# Mutating a minibinder against SlyX

The target was protein SlyX from *Desulfocurvibacter africanus*.

Target sequence: MARTTEERLEWLETTLALQDRTIEQLNEALIAQQRTMDRLENGVQALADKLRAFDTPMEEGEAEEPLPPHYQMSGPK

Starting binder sequence: SEEENEALFALVSELVEPIGRNTRAMRRHLPPETAAAIAQNNIRPAASIFRRAIALYRIAGNERMVRRIEAKLAELLSF

Predicted starting complex, target first:
């Protein structure tokens, strides 16, 4: 017998704590990655909007209407 | 503006290295098919956004930003 039951329990508790920390670290990395992706997508969209303003200098500002009348979208812009 | 361009490139740069680290870690710890599927799920969306940015900067005539983002895209796709 190289180890007592108490020593084996302590080893298991330590191993579980290390695993919990690893899971936490991976979760944090995924959250940070998604936040960066969201910010990048917002920046790309802002660039696209700026360029679209040159291409369609004037169209009705319908973005204010919460209502949908962009129904079937039969008019290309 | 040049400030907005640098902010966008900083975000591009901020994505590439962690995706690479996460991809390598997954390959070490997961079955090959699982690691490949998860890596693809991380790489593909970032690549799509990079390609959109590249296309927009080409339309805007900003070749410097095109080259910089293309370099990061190539790095991302090498994972």
């Amino acid at each position: 017998m190289a180890r007592t039951t108490e020593e084996r329990l302590e080893w298991l508790e330590t191993t579980l704590a290390l695993q919990d920390r690893t899971i936490e670290q991976l979760n944090e990395a995924l959250i940070a990655q998604q936040r960066t992706m969201d910010r990048l997508e917002n920046g790309v969209q802002a660039l696209a909007d700026k360029l679209r303003a040159f291409d369609t200098p004037m169209e009705e500002g319908e973005a204010e209407e919460p209502l949908p009348p962009h129904y079937q979208m039969s008019g290309p812009k | 503006s040049e400030e907005e361009n640098e902010a966008l490139f900083a975000l591009v740069s901020e994505l590439v290295e962690p995706i690479g680290r996460n991809t390598r870690a997954m390959r070490r710890h997961l079955p090959p098919e699982t690691a490949a599927a998860i890596a693809q799920n991380n790489i593909r969306p970032a690549a799509s956004i990079f390609r959109r940015a590249i296309a927009l900067y080409r339309i805007a005539g900003n070749e410097r930003m095109v080259r910089r983002i293309e370099a990061k895209l190539a790095e991302l796709l090498s994972f």

All structures and binding effects described here were computed, not measured.

## Glu14Met/Leu15Phe/Leu56Ala/Tyr57Val

Glu14Met/Leu15Phe/Leu56Ala/Tyr57Val was predicted to diminish binding sharply relative to the starting design, which remained the incumbent, or best design so far. On binder helix 1, Glu14 had hydrogen-bonded to target Thr36, and Leu15 had rested against Thr36 and Met37. On helix 2, Leu56 and Tyr57 had together covered target Val44, Leu47, Ala48 and Leu51. Smaller side chains may have uncovered that hydrophobic patch, but the mutant could not be placed reliably.

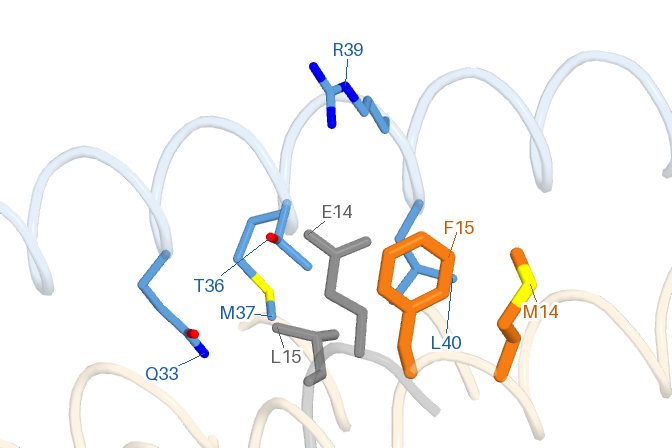
Leu15Phe and Glu14Met, with old side chains gray, new ones orange, and target residues including Thr36 and Met37 blue. These views use one predicted model apiece and draw its polar contacts as dashes; the description keeps to bonds found in a majority of the models.

## Ile19Leu

Ile19Leu left predicted binding essentially unchanged and was not kept. On helix 1, isoleucine had leaned on target Gln33, whereas leucine only grazed it, suggesting that this contact contributed little.

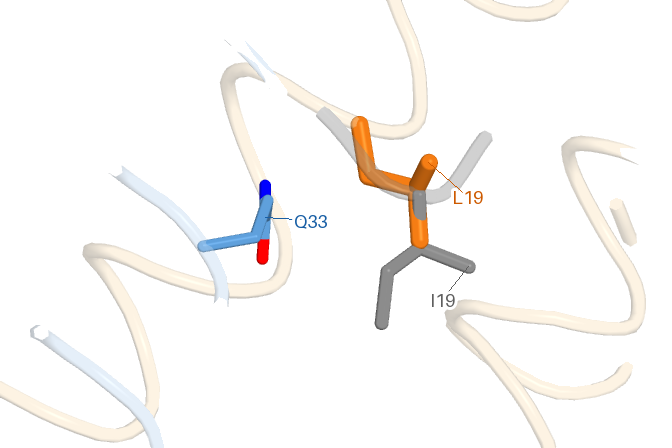
Ile19Leu beside target Gln33.

## Leu11Lys/Asn22Arg/Ile49Ala/Arg52Lys

Leu11Lys/Asn22Arg/Ile49Ala/Arg52Lys was predicted to diminish binding greatly and was discarded. Binder Leu11 had contacted target Arg39 and Leu40, while Asn22 had been peripheral. On helix 2, Ile49 had covered target Met37 and Leu40, and Arg52 had formed a salt bridge with target Glu41. Alanine at 49 plausibly left a hydrophobic gap, though no dependable complex emerged to check this.

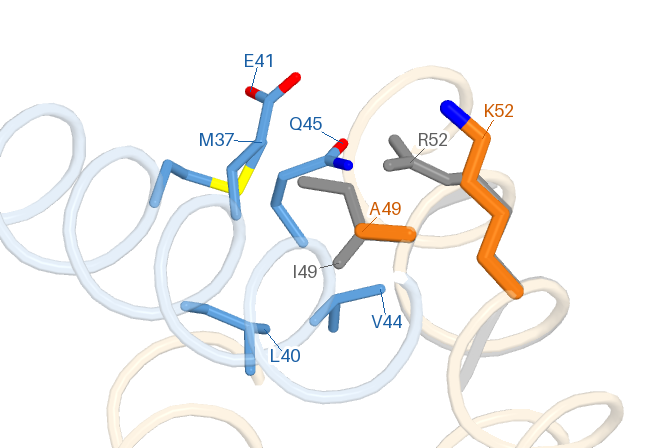
Ile49Ala and Arg52Lys, overlaid on the earlier pose, near target Met37, Leu40 and Glu41.

## Arg52Asn

Predicted binding held steady with Arg52Asn, and the incumbent stayed. The short, neutral asparagine lost the salt bridge to target Glu41 and scarcely reached Val44. The bridge therefore seemed dispensable, as ion pairs often are when water competes for their charges.

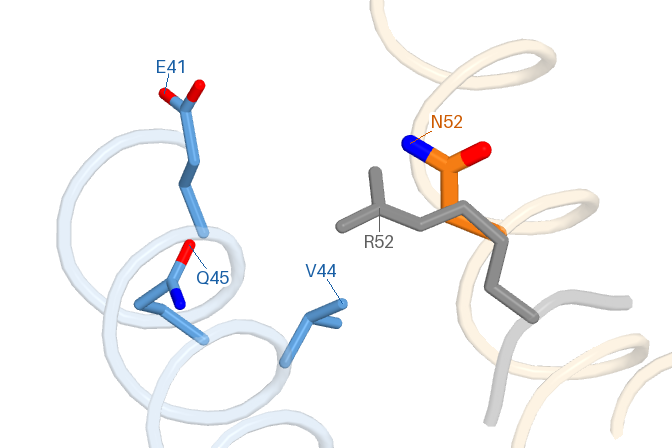
Arg52Asn with target Glu41, Val44 and Gln45.

## Glu17Arg/Met26Leu/Ile49Lys/Phe79Leu

Glu17Arg/Met26Leu/Ile49Lys/Phe79Leu was predicted neither to boost nor to diminish binding appreciably, and was not adopted. Binder Lys49 still lay against target Met37 and Leu40 and added a salt bridge to Glu41, so its hydrocarbon stem may have stood in for isoleucine. The binder's new Leu26 met the target's Leu26, while positions 17 and 79 made no lasting contact.

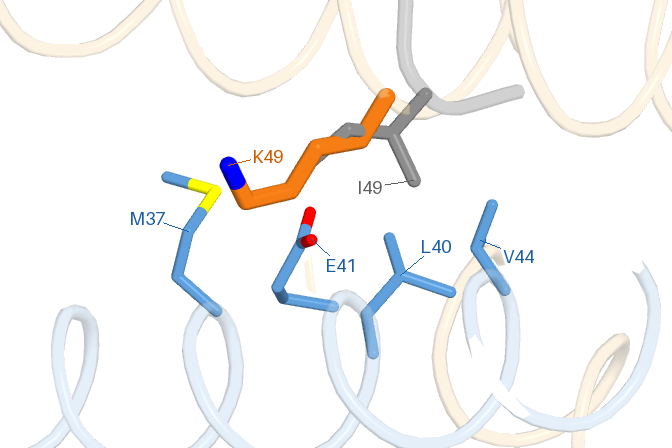
Ile49Lys among target Met37, Leu40, Glu41 and Val44.

## Leu11Lys

Leu11Lys made little difference to predicted binding and was set aside. Like leucine, lysine contacted target Arg39 and Leu40, presumably through its methylene groups. This mutation alone thus did not explain the earlier loss in the group that contained it.

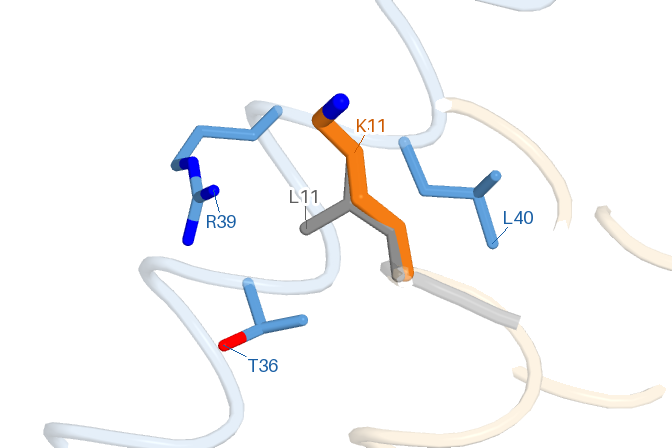
Leu11Lys beside target Thr36, Arg39 and Leu40.

## Leu15Gln/Asn22Thr/Ala46Leu/Arg52Leu

Leu15Gln/Asn22Thr/Ala46Leu/Arg52Leu was predicted to diminish binding and was dropped. Binder Gln15 hydrogen-bonded to target Thr36 but released Met37, which binder Leu46 now covered. Leu52 could not pair with target Glu41, and binder Thr22 remained marginal. Binder Leu8 and Val12 also lost their hold on target Leu40, suggesting that the new polar contacts did not repay lost hydrophobic packing.

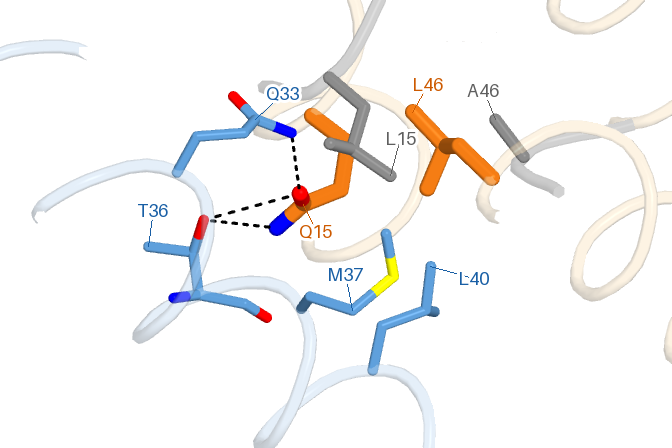
Leu15Gln and Ala46Leu near target Thr36, Met37 and Leu40.

## Leu8Ser/Arg52Asn/Leu56Trp/Tyr57Val

With Leu8Ser/Arg52Asn/Leu56Trp/Tyr57Val, predicted binding diminished steeply, leaving the incumbent in place. No trustworthy bound structure resulted. Since Arg52Asn alone had been neutral, suspicion fell on the others. Serine removed a leucine that had covered target Leu40 and Val44, tryptophan may have crowded the patch around target Leu47, and valine may have fallen short of it.

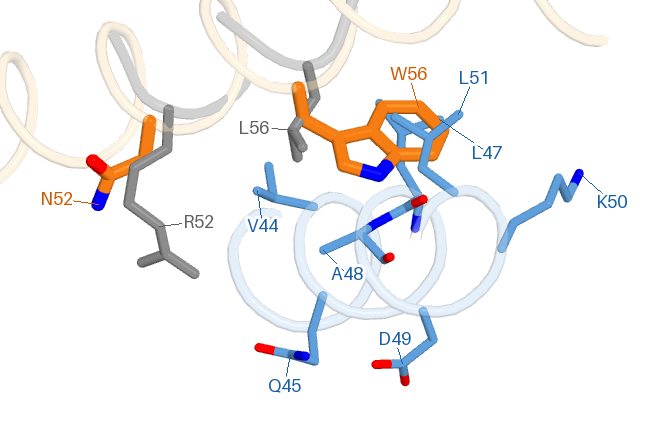
Leu56Trp and Arg52Asn, overlaid on the earlier pose, near target Val44, Leu47, Ala48 and Leu51.

## Leu15Ile

Leu15Ile was neutral for predicted binding and was not retained. Isoleucine preserved the contacts with target Thr36 and Met37 and reached Leu40, while binder Ala46 settled against target Met37. An aliphatic side chain of equal size apparently served equally well.

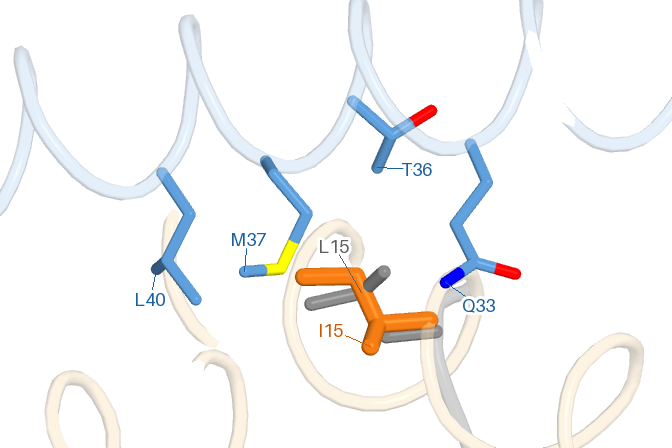
Leu15Ile with target Gln33, Thr36, Met37 and Leu40.

## Pro18Ser

Pro18Ser was predicted to boost binding, and this mutant became the incumbent. Proline, within helix 1, had made no persistent target contact. Serine nestled against target Gln33 and hydrogen-bonded to it, and binder Asn22 gained contact with target Leu30. The benefit may have come from these interactions or from a more regular helix, since proline lacks the backbone NH needed for helical hydrogen bonding.

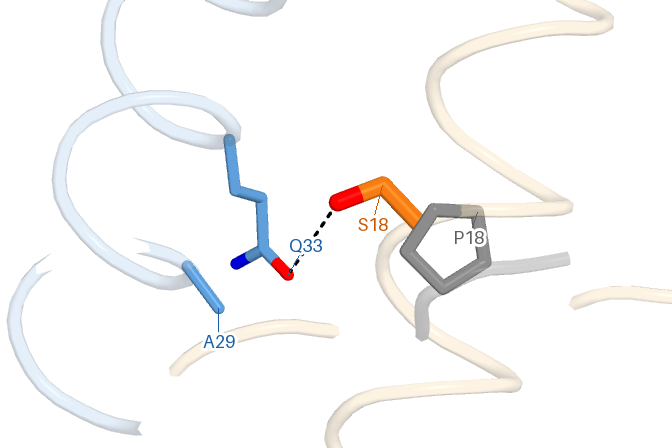
Pro18Ser beside target Ala29 and Gln33.

## Ser1Asp/Leu15Phe/Asn22Glu/Ala53Gly

Against the new incumbent, Ser1Asp/Leu15Phe/Asn22Glu/Ala53Gly was predicted to diminish binding and was rejected. Binder Phe15 spread onto target Gln33 and Leu40, while binder Phe50 lost its contact with Leu40. Glu22 kept a hydrogen bond to target Gln33 but shifted from Leu30 to Ala29. Binder Asp1 and Gly53 only skimmed the target. Crowding by the ring or helix loosening by glycine could have been responsible.

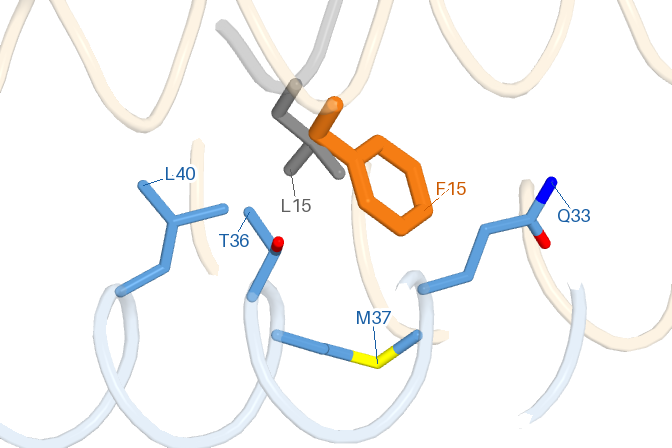
Leu15Phe among target Gln33, Thr36, Met37 and Leu40.

## Ile59Leu

Ile59Leu had no appreciable effect on predicted binding and was not carried forward. In the incumbent, this helix 2 isoleucine only brushed target Leu51, so probably little was lost when leucine made no consistent contact.

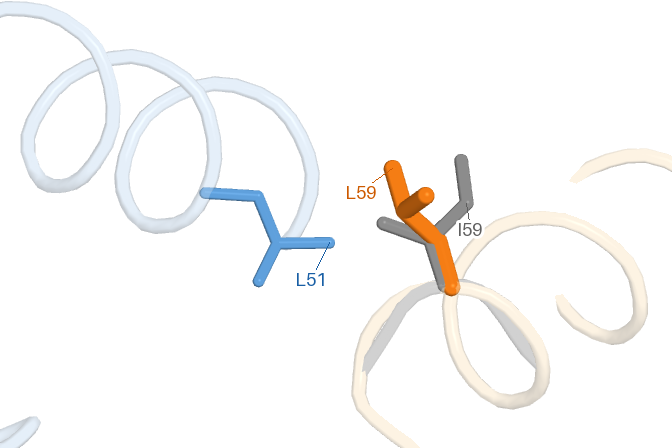
Ile59Leu near target Leu51, with the old binder overlaid on the new pose.

## Asn42Arg

Asn42Arg left predicted binding about level, so the incumbent stood. On helix 2, asparagine had hydrogen-bonded to target Gln33. Arginine instead bonded to target Gln34 and stretched along Leu30, Gln33 and Met37. Binder Asn22, however, lost its interactions with target Leu30 and Gln33, perhaps cancelling the gains.

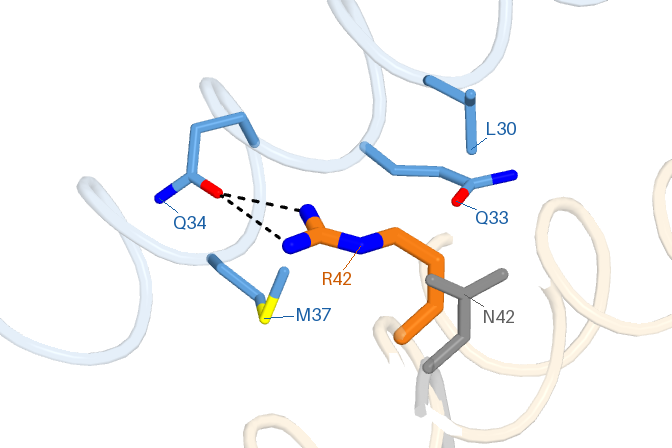
Asn42Arg with target Leu30, Gln33, Gln34 and Met37.

## Ile19Tyr

Ile19Tyr was predicted to diminish binding and was discarded. Tyrosine still touched target Gln33 and added a hydrogen bond through its own backbone, but binder Asn42 lost its bond to that glutamine and binder Asn22 left target Leu30. Because leucine had been tolerated here, the larger ring may have disturbed its neighbours.

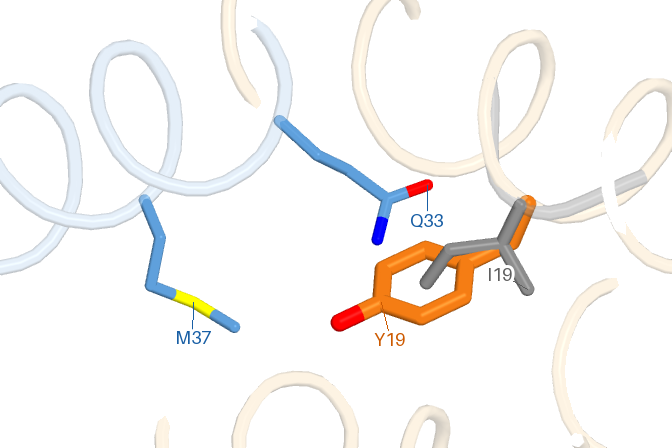
Ile19Tyr near target Gln33 and Met37, with the old binder overlaid on the new pose.

## Met26Gln/Asn42Ser/Pro45Lys/Ile59Leu

Met26Gln/Asn42Ser/Pro45Lys/Ile59Leu was predicted to boost binding, and all four mutations joined Pro18Ser in the incumbent. Where proline on helix 2 had hardly reached target Met37, Lys45 lay against it and hydrogen-bonded to target Gln34. Ser42 preserved the bond to target Gln33, while binder Gln26 and Leu59 made only glancing contact.

Nearby, binder Leu30 met target Leu26 and binder Ile38 met target Leu30, although binder Ser18 lost its hydrogen bond and binder Asn22 its contact with target Leu30. Replacing another helical proline was an attractive explanation, but no mutant isolated it.

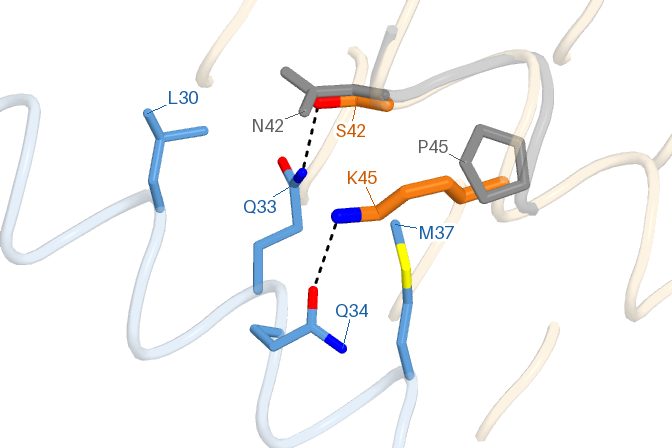
Asn42Ser and Pro45Lys with target Leu30, Gln33, Gln34 and Met37.

## Leu15Gln/Ala46Val/Ile49Met/Arg52Ala

Leu15Gln/Ala46Val/Ile49Met/Arg52Ala was predicted to diminish binding severely and was not kept. Binder Gln15 bonded to the backbone of target Gln33, and Met49 shifted toward target Glu41 and Val44. Both abandoned target Met37, which binder Val46 scarcely touched. Alanine at 52 removed the salt bridge, binder Val12 left target Leu40, and Lys45 lost its bond to target Gln34. Poorer burial of target Met37 and Leu40 was a plausible cause.

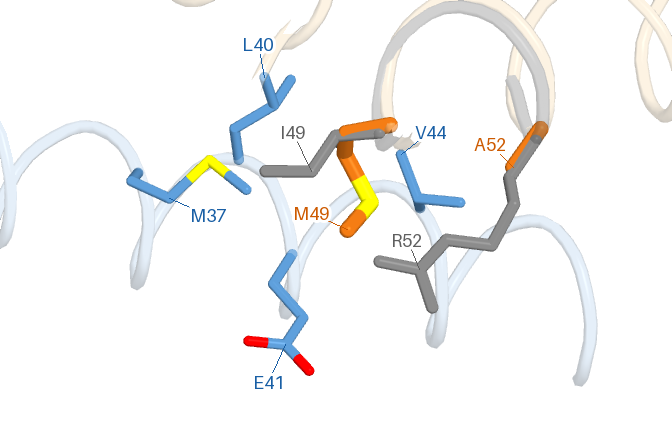
Ile49Met and Arg52Ala near target Met37, Leu40, Glu41 and Val44.

## The resulting design

The best design overall carried Pro18Ser/Met26Gln/Asn42Ser/Pro45Lys/Ile59Leu, a combination predicted to boost binding greatly over the start.

Final binder sequence: SEEENEALFALVSELVESIGRNTRAQRRHLPPETAAAIAQNSIRKAASIFRRAIALYRLAGNERMVRRIEAKLAELLSF

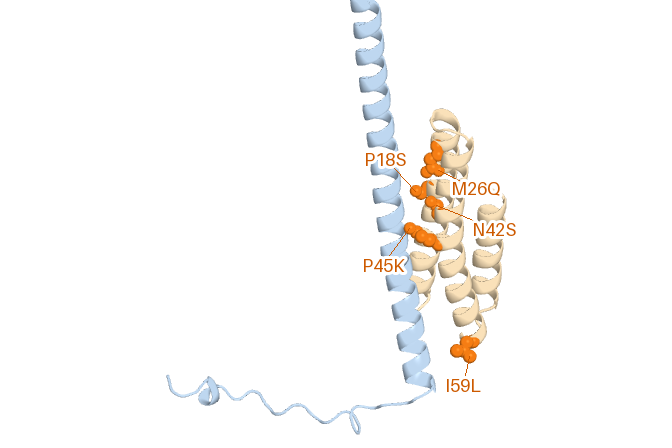
The final complex, with the target pale blue, the binder pale orange and the mutated side chains as orange spheres.

## What this target wants from a binder

The predictions favored hydrophobic cover along the target's helix. Binder Leu8, Leu11, Val12, Leu15, Ile49 and Phe50 surrounded the region of target Met37 and Leu40, while binder Leu56, Tyr57 and Ala60 covered target Leu47 and Leu51. Position 15 suited leucine or isoleucine, and lysine's long stem was tolerated at 11 and, alongside other mutations, at 49.

Around target Gln33 and Gln34, the predictions favored hydrogen-bonding partners, namely binder Asn22, Ser42 and Lys45, together with serine in place of proline at 18, the only gain traced to a single mutation. The salt bridge from binder Arg52 appeared optional, while that from binder Glu4 to target Lys50 went untested.

The predictions disfavored tyrosine at 19. They also argued against glutamine or phenylalanine at 15, smaller side chains at 8, 49 or 57, and large size changes at 56, though these were seen only in combinations. New contacts often brought no predicted benefit when established ones were lost nearby.